Client: The target is Activator of Hsp90 ATPase homologue 1/2-like C-terminal domain-containing protein.

Target sequence: MSVTSLDKDLDNLTLTLVADFAAPVERVWQLWSDPRQLERWWGPPAYPATVEEHDLTPGGDVTYFMTGPEGEKFRGWWRVATVDAPRSLEFTDGFADEDGVPNAAMPTTANRVTLTERDGGTRMEMRAVFDTREQMEQLMTMGMAEGLREAAGQMDALLAA

Starting minibinder: GKFNAKDYTLEELQFKLLKEFTKNENGKDLTLKDVAKIISENVVGLDDDDILTEVYRFFKSFAARFGQAEKDKLTKDEFIALAKANQ

Consultant: All structures and binding changes discussed here are computed predictions, not laboratory measurements.

Client: What does F15K/E70M do to the binder in the first round?

Consultant: It makes a better predicted binder and becomes the reference, our basis for comparison. In helix 1, F15 only grazes the target, whereas K15 rests against target A105. Loop residue 70 trades a hydrogen bond to target Y47 for nonpolar contact with target M142. Shedding an underused aromatic ring or covering that methionine could help, but the two mutations cannot be credited separately.

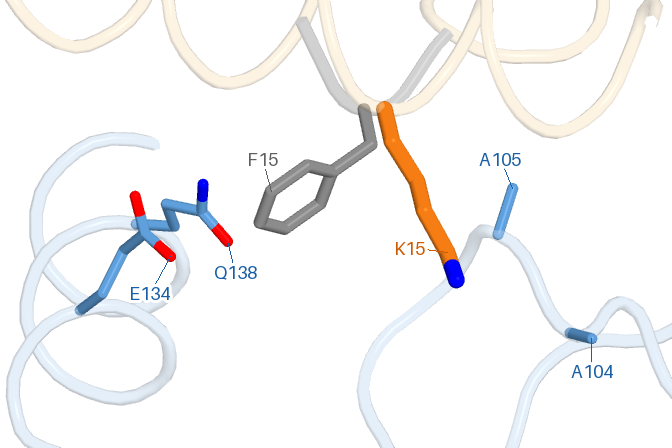
F15K beside target A104, A105, E134 and Q138, with the old side chain gray, the new one orange and target residues blue. Each close-up shows one of several predicted models, with close polar atoms joined by dashes; some don't hold up in repeat predictions, and the text doesn't count them.

Client: And E11Y/L18H on top of that?

Consultant: The pair gives a poorer predicted binder than the reference. In helix 1, Y11 keeps the contact with target A105 but loses A104. H18 still meets target Q138, adding a hydrogen bond to its backbone and contact with M142. However, binder Q14 and K15 leave target A105, and binder K19 loses its salt bridge to target E134, losses that may outweigh the gains.

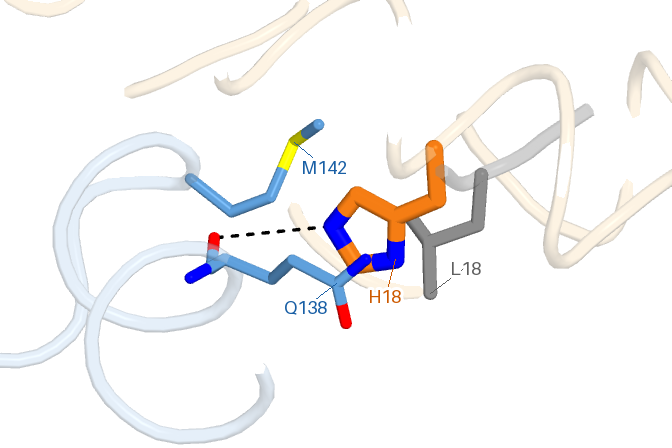
L18H with target Q138 and M142.

Client: How does the loop mutation D29V fare?

Consultant: It is a poorer predicted binder. D29 has no stable partner on the target, while valine reaches target M142 and G143, and binder L30 gains a backbone hydrogen bond with target T141. The binder's K19 salt bridge disappears again, though the contacts do not clearly explain the result.

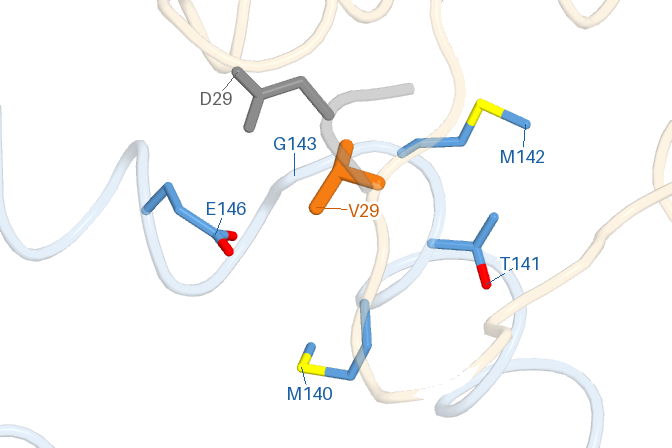
D29V near target T141, M142 and G143, with the old binder superimposed on the new pose.

Client: What about F66I, in helix 3?

Consultant: That yields a far poorer predicted binder. The F66 ring lies across target L139, M142, G143 and M144, while isoleucine touches only the two methionines. Binder R65 also loses its hydrogen bond to target Y64. A shorter, branched side chain seems unable to fill this hydrophobic site as the ring does.

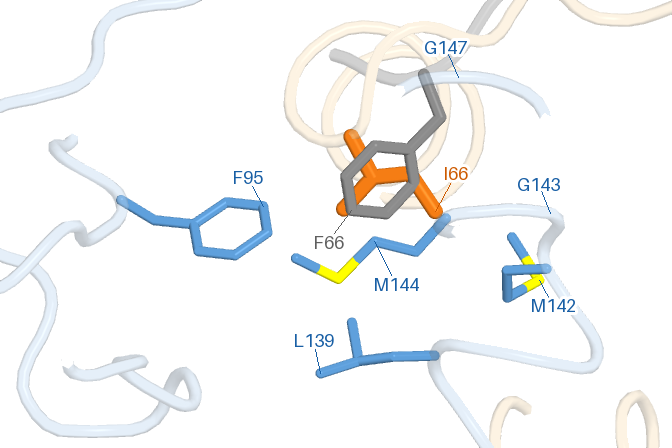
F66I among target F95, L139, M142, G143 and M144.

Client: And the combination F66I/Q68R?

Consultant: This too is a far poorer predicted binder than the reference. In the loop, Q68 contacts target G143 and E146; arginine keeps the former and hydrogen-bonds to the backbone of target M142. I66 shows the same gaps as before, and the new bond evidently does not make up for them.

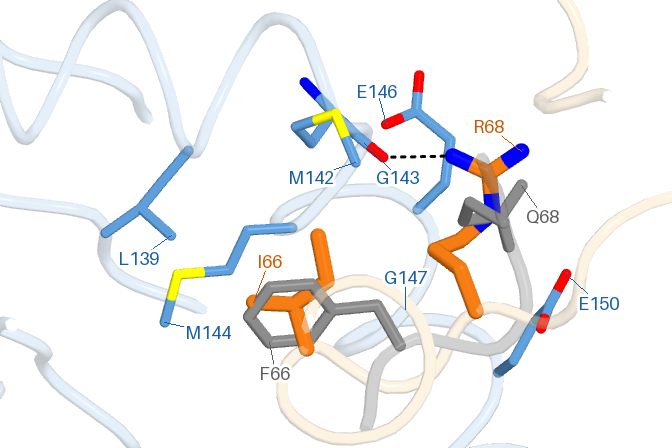
F66I/Q68R with target L139, M142, G143, M144 and E146.

Client: What happens with F62L?

Consultant: The design becomes a much poorer predicted binder. At this helix 3 position, leucine touches the same target residues as phenylalanine: F95, M106 and M142. Nearby, binder S61 loses target F95, and binder R57 loses its hydrogen bond to the backbone of target K73. The larger, flat ring may seat the helix in a way leucine cannot, even with identical partners.

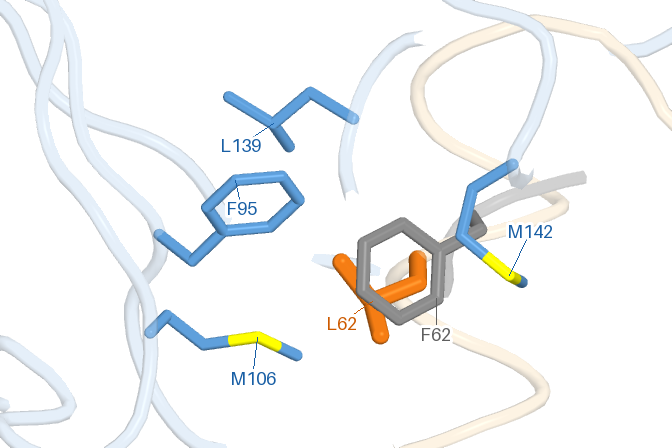
F62L facing target F95, M106, L139 and M142.

Client: How does K15L/S61V compare?

Consultant: It is a far poorer predicted binder. Where K15 rests on target A105, L15 only skims the surface. In helix 3, residue 61 switches from target F95 to F74, while binder E11, Q14 and T22 lose contacts in helix 1. Branched valine may fit badly where serine sits, but either mutation could be responsible.

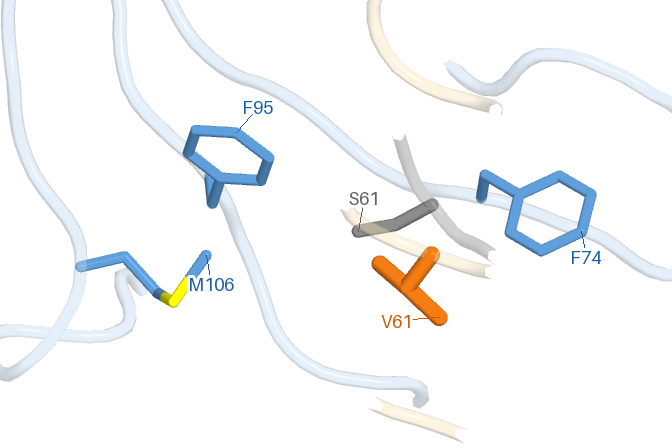
S61V near target F74, F95 and M106.

Client: What comes of E11D/A63I?

Consultant: A poorer predicted binder results. The shorter D11 reaches target A105 but no longer A104, and I63 in helix 3 meets target Y47 just as alanine does. Binder Q14 and T22 lose target A105 and T141, respectively. Helix 1 may sit less snugly, though this round cannot show which mutation is the cause.

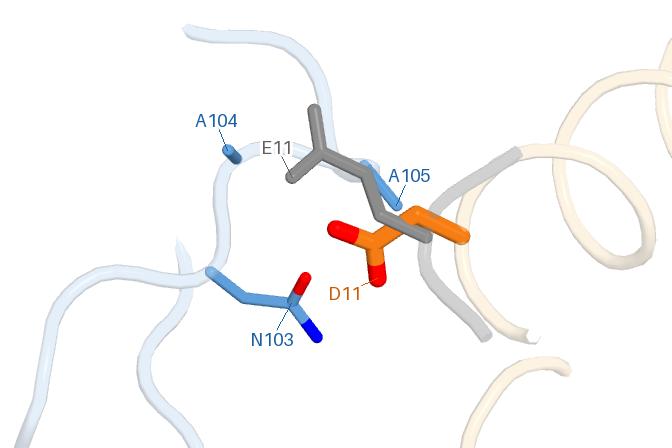
E11D alongside target N103, A104 and A105.

Client: And A63P by itself?

Consultant: Proline makes a much poorer predicted binder. Residue 63 exchanges target Y47 for M142, and the binder loses the K19 salt bridge, the R57 hydrogen bond and K60's contact with target F74. Proline lacks the backbone hydrogen that helical bonding needs, so it plausibly distorts helix 3.

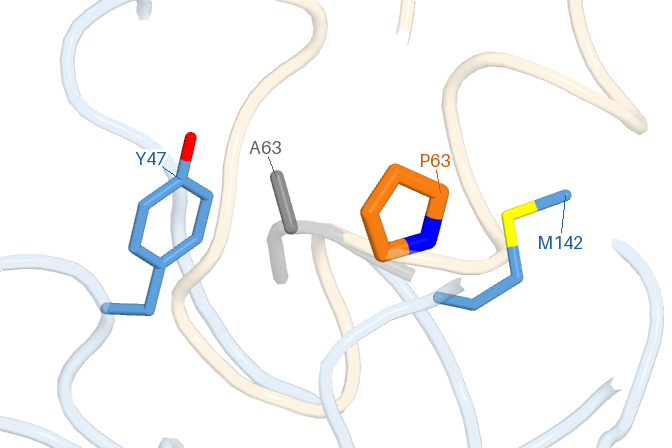
A63P with target Y47 and M142.

Client: Where does R57S/A64K land?

Consultant: It is a far poorer predicted binder, and its placement is too uncertain to describe new contacts. In the reference, R57 forms a salt bridge with target E98 and bonds to the backbone of target K73, while A64 nestles against target Y47 and F74. Serine could forfeit that polar anchor of helix 3, lysine could crowd the aromatic rings, or both.

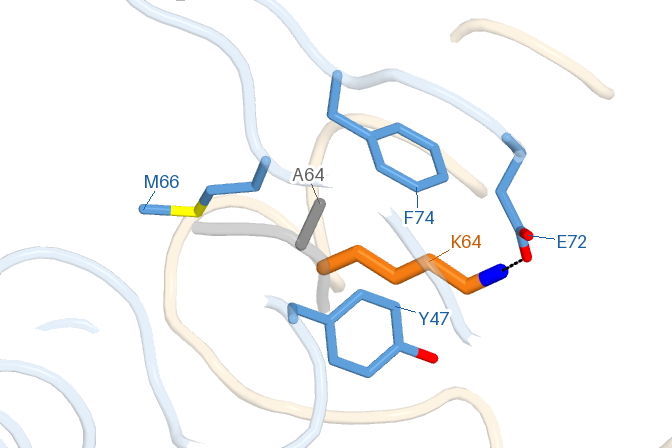
A64K near target Y47, M66, E72 and F74.

Client: What does L18K do in helix 1?

Consultant: It gives a poorer predicted binder. Lysine keeps leucine's contact with target Q138, and binder Y56 gains a hydrogen bond to target E72. Yet binder E11 and Q14 come away from the target's A104–A105 loop, suggesting that leucine positions the helix better than a flexible, charged residue.

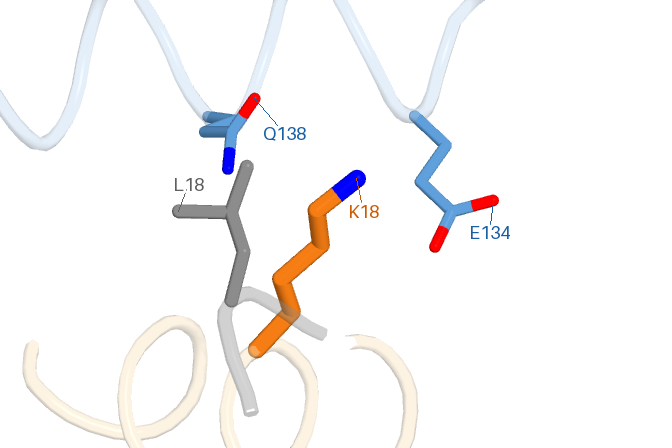
L18K beside target E134 and Q138.

Client: How about A64D/R65H?

Consultant: That variant is a far poorer predicted binder, with no reliable arrangement on the target. In the reference's helix 3, R65 pairs with the charge of target D93, hydrogen-bonds to target Y64 and the G94 backbone, and lies against target F95. Histidine is shorter and mostly neutral, so it probably cannot sustain this network. Aspartate also puts a charge where alanine meets aromatic rings, and the two effects cannot be separated.

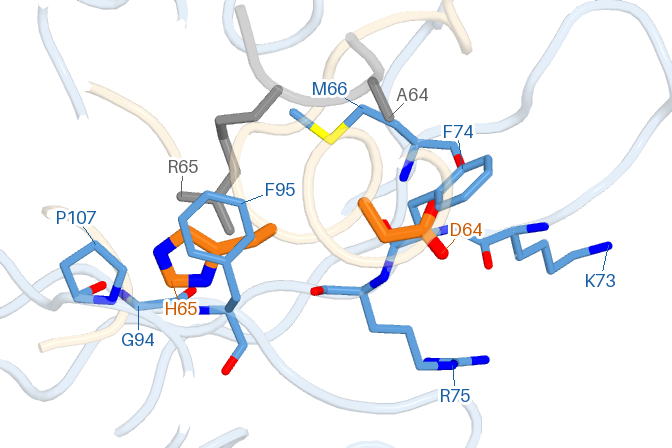
A64D/R65H overlaid on the reference's pose, near target M66, F74, G94 and F95.

Client: What is the outcome for F66M?

Consultant: Methionine produces a much poorer predicted binder. It keeps all of phenylalanine's target partners and adds F95, although binder S61 loses target F95 and binder M70 loses target M142. Contacts alone hardly explain so large a drop. Together with F66I, it suggests that the ring's shape and rigidity matter beyond hydrophobicity.

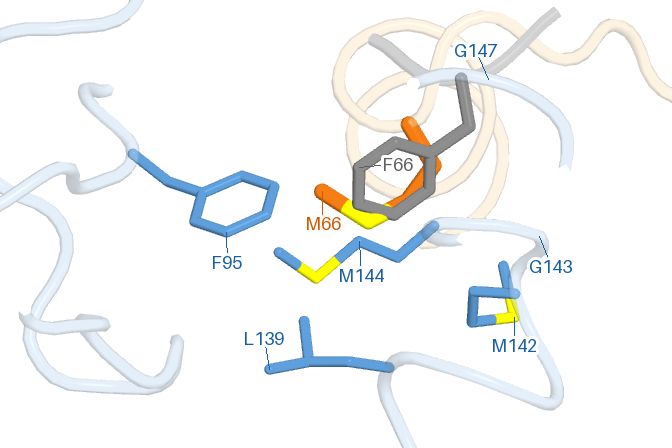
F66M among target F95, L139, M142, G143 and M144.

Client: And F21V?

Consultant: This is a better predicted binder and becomes the new reference. In helix 1, F21 leans on target M142, which valine scarcely reaches. Meanwhile binder L30 gains contact with that methionine, and binder R65 with target M66. The smaller residue may let its neighbors settle, though both contacts also appear in poorer variants and cannot be the whole explanation.

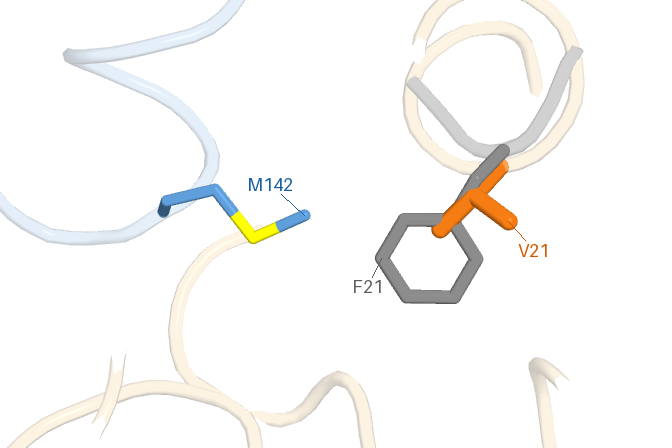
F21V next to target M142.

Client: What does F62E do to that reference?

Consultant: It leaves a far poorer predicted binder, whose position on the target cannot be assigned with confidence. F62 sits among target F95, M106 and M142. Glutamate would remove the ring and bring a charge into this nonpolar patch, which is likely costly.

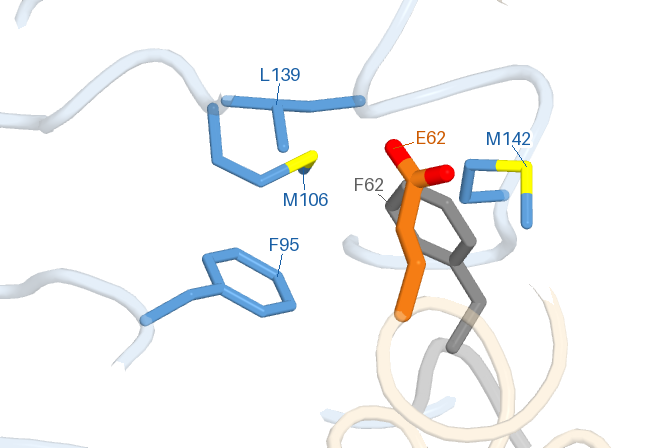
F62E with target F95, M106, L139 and M142.

Client: Which design ranks highest overall?

Consultant: The one carrying F15K/F21V/E70M, a far better predicted binder than the start.

Its sequence: GKFNAKDYTLEELQKKLLKEVTKNENGKDLTLKDVAKIISENVVGLDDDDILTEVYRFFKSFAARFGQAMKDKLTKDEFIALAKANQ

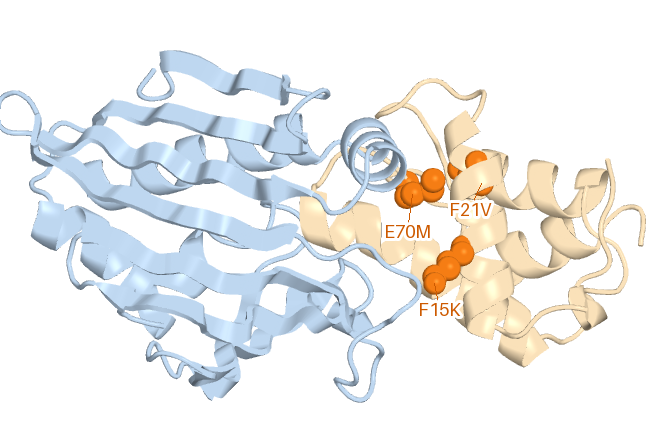
The whole final complex, with the target pale blue, the binder pale orange and the side chains changed by F15K/F21V/E70M as orange spheres.

Client: So what does this target want from a binder?

Consultant: The predictions favor an interface carried by helix 3. Binder positions 62 and 66 do best as phenylalanines against the hydrophobic surface of target F95, M106, L139, M142 and M144. Arginines at 57 and 65 reach target E98 and D93, and small residues suit 61, 63 and 64, although most of that evidence comes from paired mutations.

Around this core, the favored binder has E11 and K15 by target A105, L18 by target Q138, and K19 paired with target E134. Near target M142, it combines a compact V21 with nonpolar L30 and M70.

The predictions argue against replacing either core ring, even with another hydrophobic residue, and against proline in helix 3 or charge at 62 and possibly 64. Extra contacts at the rim are no guarantee of a better predicted binder, especially when existing ones are lost.